The binder covered a patch of the HIT domain-containing protein where a short helix met strands and loops, with hydrophobic side chains in the middle and polar ones around the rim. It was a nanobody, numbered here sequentially along its chain. All structures and outcomes were computed, and no experiment supported them.

Target sequence: MAGDPNEKTIFDKIVSGEMPSHKVYEDERVLAFKDVNPKAPTHILIIPKNKDGLSQLRLAQAPQHVELLGHLMCAIAKIAHEQNLGDYRIVINDGPGAGQSVYHLHAHLLAGRPLGWPPG

Starting nanobody: QVQLQESGGGLVQAGGSLRLSCAKSGRSFDNLVMGWFRQAPGKEREFVAAIFGFDDDTNYADSVKGRFTILRDKGMNTAYLQMNSLEPEDTAVYYCAAILLLFVDGGEDVFWGQGTQVTVSS

Backbone model:
Amino acid sequence: MAGDPNEKTIFDKIVSGEMPSHKVYEDERVLAFKDVNPKAPTHILIIPKNKDGLSQLRLAQAPQHVELLGHLMCAIAKIAHEQNLGDYRIVINDGPGAGQSVYHLHAHLLAGRPLGWPPG
Amino acid sequence: QVQLQESGGGLVQAGGSLRLSCAKSGRSFDNLVMGWFRQAPGKEREFVAAIFGFDDDTNYADSVKGRFTILRDKGMNTAYLQMNSLEPEDTAVYYCAAILLLFVDGGEDVFWGQGTQVTVSS
Repeated sequence: MAGDPNEKTIFDKIVSGEMPSHKVYEDERVLAFKDVNPKAPTHILIIPKNKDGLSQLRLAQAPQHVELLGHLMCAIAKIAHEQNLGDYRIVINDGPGAGQSVYHLHAHLLAGRPLGWPPG
Repeated sequence: QVQLQESGGGLVQAGGSLRLSCAKSGRSFDNLVMGWFRQAPGKEREFVAAIFGFDDDTNYADSVKGRFTILRDKGMNTAYLQMNSLEPEDTAVYYCAAILLLFVDGGEDVFWGQGTQVTVSS
């Protein structure tokens, strides 16, 4: 079902330390960790630590979420550079028809192999 | 299903060491995370340590970093928790856990052992 912005997910448990993760980057606003079922040689998830109501991207509003979303994109670029990923793709799924299953905004960072087109 | 059997708990004096073992049997999963949690009287169960099966990376609670080490024995399905420099605050029931992080389903499945008591006297 569409995600309740206030419902706790596995990603909230990872941010709090209640559940473990293989962390690759962290700052005051975002956390990045490896996906446990990777779909590419590099498959990193990047999430806001405080989702600020963003269970899905469709809930984003200016100006409330502009700074967070900008920070998220810049963090992704920083991770890609630090990890020497070269070419990569970023995917944000919105809703079950696009394959979203955790209702805490997250970007998939995929790299390390040629990626198909179309992407789905 | 996954079945877990802990051993190695007991009574130890402060500053001492114990090694907990957890034997896993039943269904195998390629991406299973093995870990340890603990529950002190009157407190919620808390994460202690985990080891990721796919790359042997480890993750520790801040309260145990530098004192506890998680290890596993590939092919024998056993996880170990080496606990050094034990303090009375480490007194708890220690639970082995096998964790499936189910990002596809938005949650997790955790298979728990029965627990083993660790008591650290001053």

At the start, the binder's CDR3 placed F103 among target I10, F11, I14, F33, D35, V36 and L45, and E108 against target K13. CDR2 and framework residue F47 lay along the target loop containing P20, S21 and H22. Each trial was compared with the parent sequence, the best design up to that point.

In trial 1, the binder was predicted to bind less well if N31S was made. This CDR1 asparagine had only grazed target V36 and N37. The serine variant could not be placed reliably, and such light original contacts did not explain the loss.

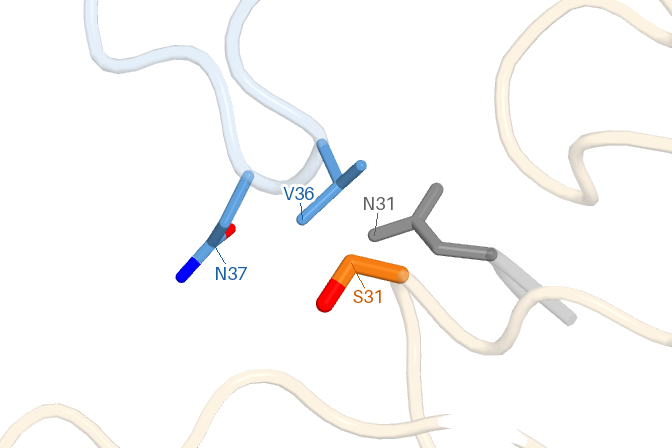
N31S beside target V36 and N37, with the old side chain in gray, the new one in orange and target residues in blue. The close-ups each come from a single predicted structure, whose polar contacts are dashed; the description keeps to bonds found in a majority of the models.

Taken together, D57Q/V110A in trial 2 appeared to strongly disfavor binding in the model. D57 in CDR2 had packed against and hydrogen-bonded to target H22, while V110 in CDR3 had brushed target M19. No dependable complex emerged, and the two replacements could not be judged separately.

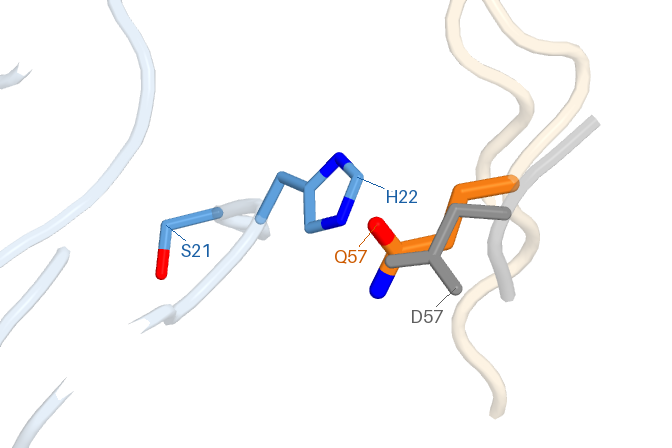
D57Q with target S21 and H22.

Carrying F52Y/F103Y in trial 3, the binder formed a predicted interaction far weaker than that of the parent sequence. F52 in CDR2 had rested on target P20, S21 and H22, and F103 had filled the hydrophobic patch. Each ring gained a hydroxyl, which can be costly to bury, but the variant's position was too uncertain to show whether either was responsible.

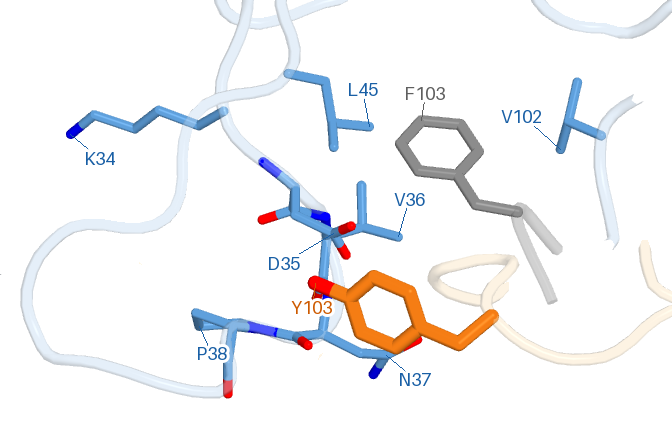
F103Y, laid onto the earlier design's pose, with target K34, D35, V36, N37, P38 and L45.

In trial 4, making D57S led to much poorer predicted binding, with no trustworthy placement on the target. Serine is shorter than aspartate and uncharged, so it may not have kept the hydrogen bond to target H22, though that alone need not account for the loss.

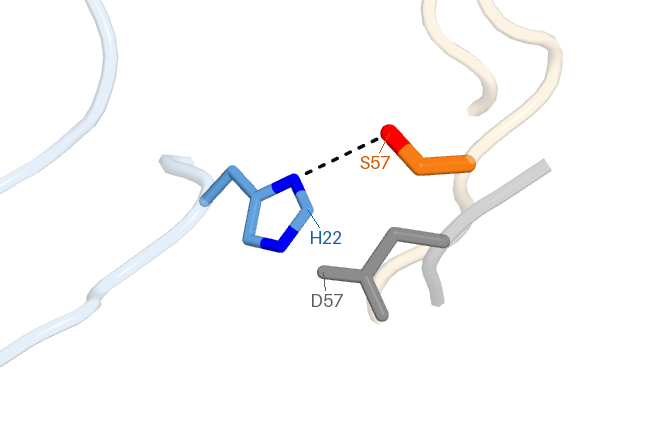
D57S with target H22.

On its own, E108N in trial 5 appeared strongly unfavorable to predicted binding. The glutamate had lain against target I10, K13 and M19 and formed a salt bridge with K13. The new complex was unresolved, but asparagine plausibly lacked both the reach and the charge for this job.

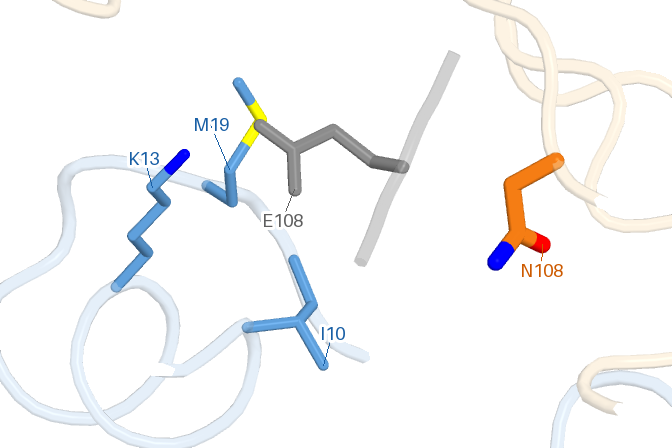
E108N, laid onto the earlier design's pose, with target I10, K13 and M19.

With D55Y/G107M in trial 6, the modelled interaction was far weaker than the parent sequence's. D55 in CDR2 had made a hydrogen bond to target H22 and a salt bridge to target K34, while G107 in CDR3 had just reached target I10. Both replacements added bulk and one removed a charge, but no reliable structure showed which mattered.

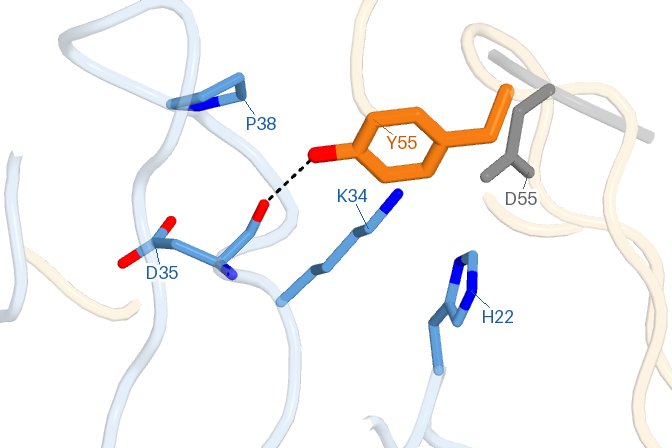
D55Y with target H22, K34, D35 and P38.

In trial 7, the binder was expected to bind better once F103Y/D105R/G107T were made, and this became the parent sequence. Y103 kept the phenylalanine's packing partners, although the backbone hydrogen bond to target S101 disappeared. R105 and T107, like their predecessors, only skimmed target S101 and I10, respectively. The contacts did not explain the gain, but they showed that tyrosine could fit the hydrophobic patch.

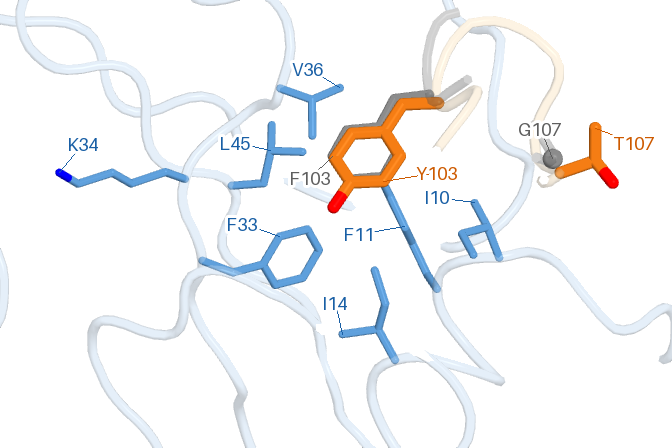
F103Y and G107T with target I10, F11, I14, F33, V36 and L45.

Taken alone, D57G in trial 8 appeared to favor binding in the model, and it was carried forward. Glycine gave up the hydrogen bond and barely met target H22, while nearby binder N59 gained packing on target S21. The H22 bond was therefore dispensable in this background. Since serine had fared badly, small size alone seemed an unlikely explanation, and glycine's backbone freedom may have helped CDR2 settle.

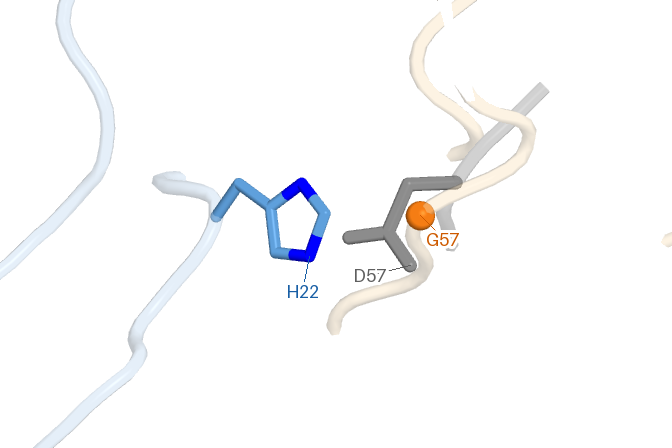
D57G with target H22.

Carrying Y103D/E108D in trial 9, the binder made a weaker predicted interaction than the parent sequence. D103 lost all of the ring's packing and only grazed target N37. D108 still lay on target I10 but lost M19 and the K13 salt bridge. Binder R105 gained packing on target S101, while binder F37 and G106 lost contacts with target M19 and I10, respectively. Vacating the hydrophobic patch and shortening the acid could both have contributed.

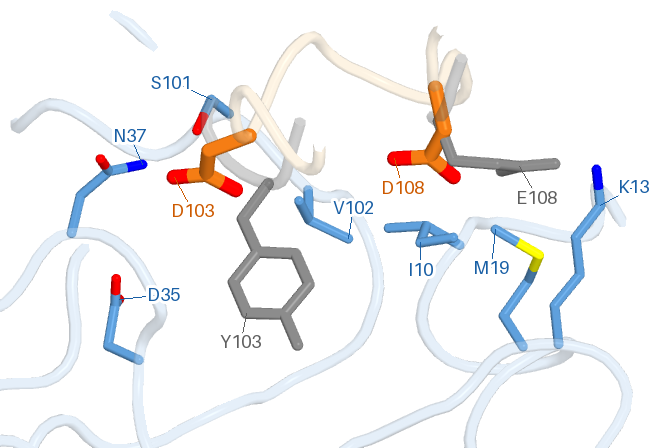
Y103D and E108D with target I10, K13, M19, D35, N37 and S101.

In trial 10, making L102D/V104E in CDR3 improved predicted binding and gave a new parent sequence. E104 kept the valine's backbone hydrogen bond to target S101 and added a salt bridge to target K39. D102 lightly touched target N37, where the leucine had made no lasting contact. Binder N31 gained a hydrogen bond to target N37, and binder F54 gained packing on target K34. The binder's F37 and G106 contacts were lost, as was E108's packing on target K13. Pairing an acid with K39 was a plausible benefit, though neither replacement was tested alone.

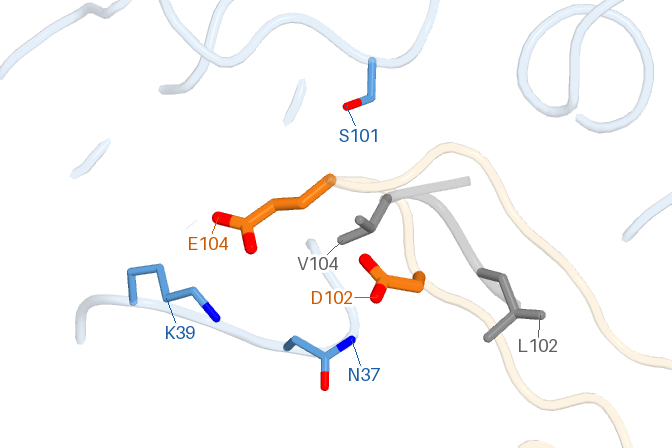
V104E and L102D with target N37, K39 and S101.

By itself, V33I in trial 11 appeared neutral for predicted binding and was not kept. The larger CDR1 side chain brushed target V36 as well as P20. Binder L101 shifted its packing from target V36 to I10, and E108 regained packing on target K13. The extra carbon seemed to rearrange contacts without a net benefit.

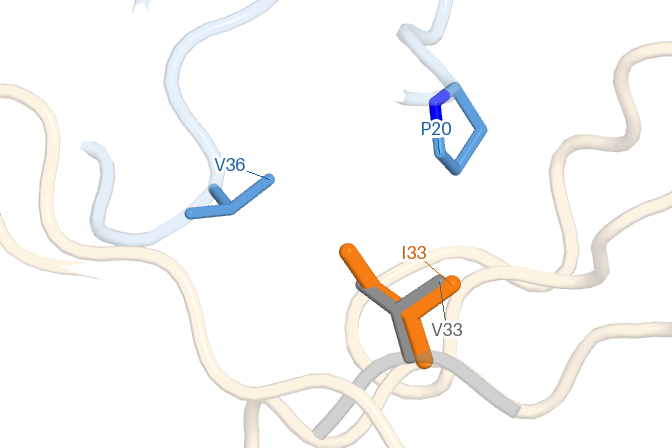
V33I with target P20 and V36.

With D55E in trial 12, the modelled interaction roughly matched that of the parent sequence, which was retained. The longer acid lost both the hydrogen bond to target H22 and the salt bridge to target K34. This suggested that these rim contacts contributed little, as can happen when water competes for polar groups.

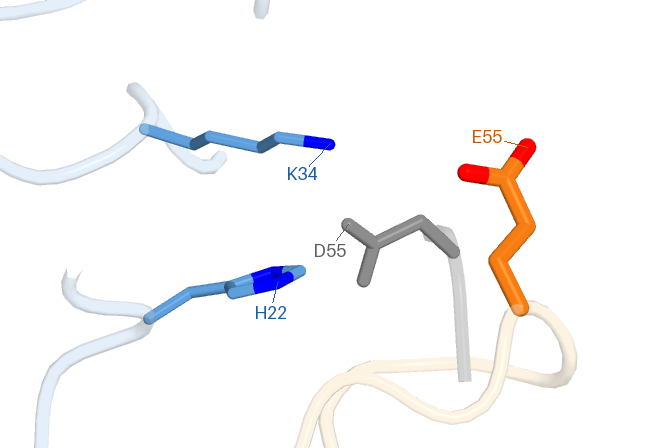
D55E with target H22 and K34.

In trial 13, the binder was predicted to bind much less well if F52Y/Y103F were made. F103 kept all of the tyrosine's packing partners. Y52 gained hydrogen bonds to the backbone of target S21 and H22 but lost packing on target P20 and V36. Binder N59 also lost packing on target P20 and S21, while binder V110 gained it on target M19. The disruption centered on CDR2, hinting that the new hydrogen bonds were a poor trade for nonpolar contact.

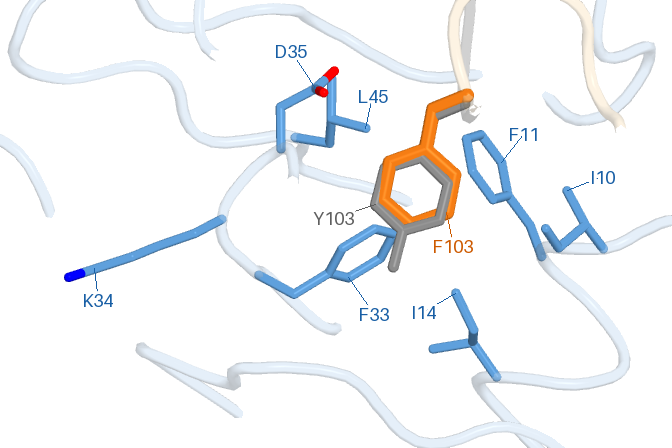
Y103F with target I10, F11, I14, F33, D35 and L45.

As a set, F52Q/L101I/Y103E in trial 14 appeared to strongly disfavor predicted binding, and no reliable complex was obtained. Binder L101 had packed on target V36 and made a backbone hydrogen bond to target N37, and isoleucine changed its branching. The other replacements exchanged two well-packed rings for polar side chains, a likely cost on hydrophobic surfaces, although the three effects were inseparable.

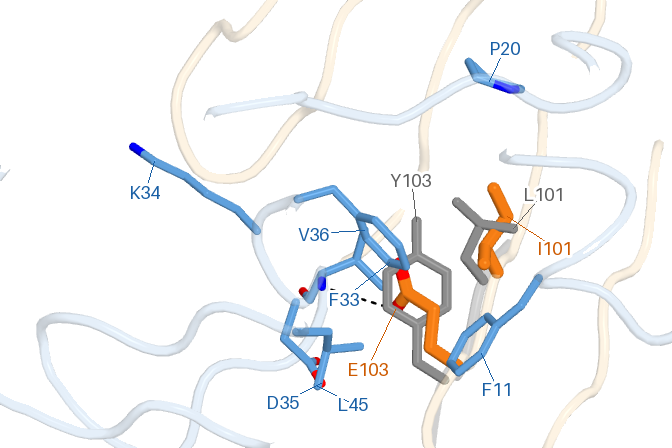
Y103E and L101I with target F11, P20, F33, V36 and L45.

Carrying F52Q/G57Y in trial 15, the binder formed a weaker computed interaction than the parent sequence. Q52 only skimmed target P20, S21 and H22 and lost V36, while Y57 packed on S21 and H22. Binder F54 and D55 lost their contacts with target K34 and N59 lost its packing on target S21, though E108 gained packing on target K13. A ring at position 57 apparently did not make up for the one removed at 52, and losing glycine may have carried its own cost.

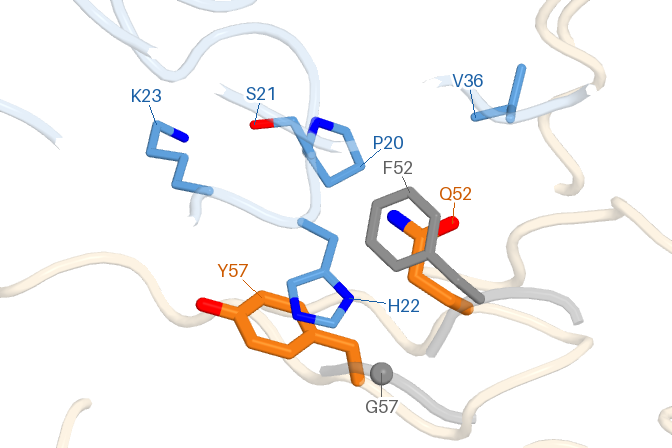
F52Q and G57Y with target P20, S21, H22, K23 and V36.

In trial 16, making F54I in CDR2 improved predicted binding, and it entered the parent sequence. The phenylalanine had packed on target K34, V36 and P38, whereas isoleucine only brushed the latter two. Binder D55 also lost its salt bridge to K34. The contacts offered no explanation for the gain, but again suggested that this salt bridge was expendable.

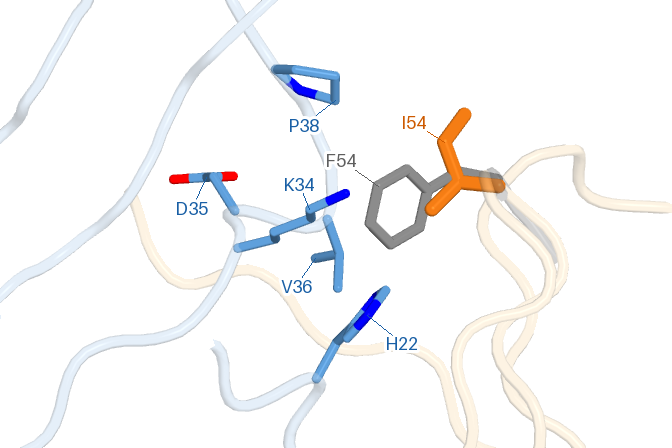
F54I with target H22, K34, D35, V36 and P38.

Taken on its own, Y103F in trial 17 appeared neutral for predicted binding, so tyrosine stayed. Both rings packed on the same target residues, suggesting that the ring mattered and the hydroxyl added little. This pointed to F52Y as the likelier cause of the losses in trials 3 and 13.

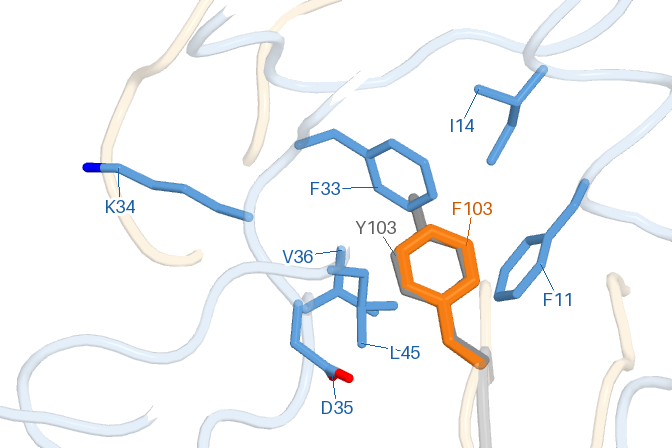
Y103F with target F11, I14, F33, D35, V36 and L45.

The best design came from trial 16 and carried F54I/D57G/L102D/F103Y/V104E/D105R/G107T. Its interface was modelled with confidence, and it was predicted to bind far better than the starting nanobody.

Final nanobody: QVQLQESGGGLVQAGGSLRLSCAKSGRSFDNLVMGWFRQAPGKEREFVAAIFGIDDGTNYADSVKGRFTILRDKGMNTAYLQMNSLEPEDTAVYYCAAILLDYERGTEDVFWGQGTQVTVSS

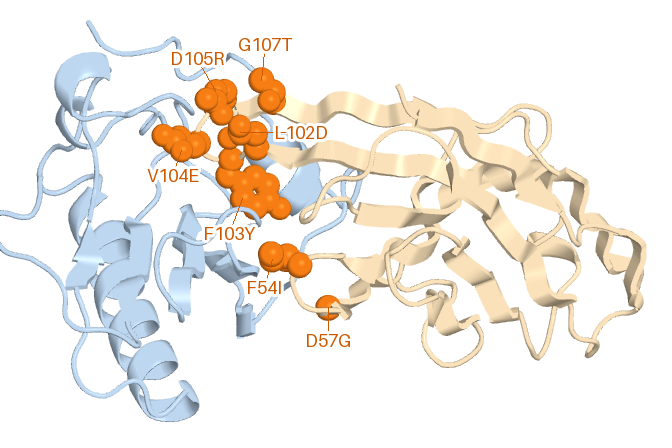
The whole final complex, with the target in pale blue, the binder in pale orange and side chains that differ from the start as orange spheres.

Overall, the predictions favored a binder with two aromatic anchors. At binder position 103, either phenylalanine or tyrosine suited the patch around target I10, F11, I14, F33, V36 and L45. At position 52, phenylalanine suited the target's P20 to H22 loop, supported by binder F47, A50, N59 and I99. At the rim, the favored designs had glutamate at 108 facing target K13, glutamate at 104 facing target K39, and asparagine at 31 beside target N37. In CDR2, glycine at 57 and isoleucine at 54 were preferred despite making less contact, and the salt bridge to target K34 seemed optional.

The predictions argued against serine at binder position 31 or 57 and asparagine at 108. Acids at 103, aspartate at 108, and tyrosine or glutamine at 52 also looked best avoided, although each was tried only alongside other replacements.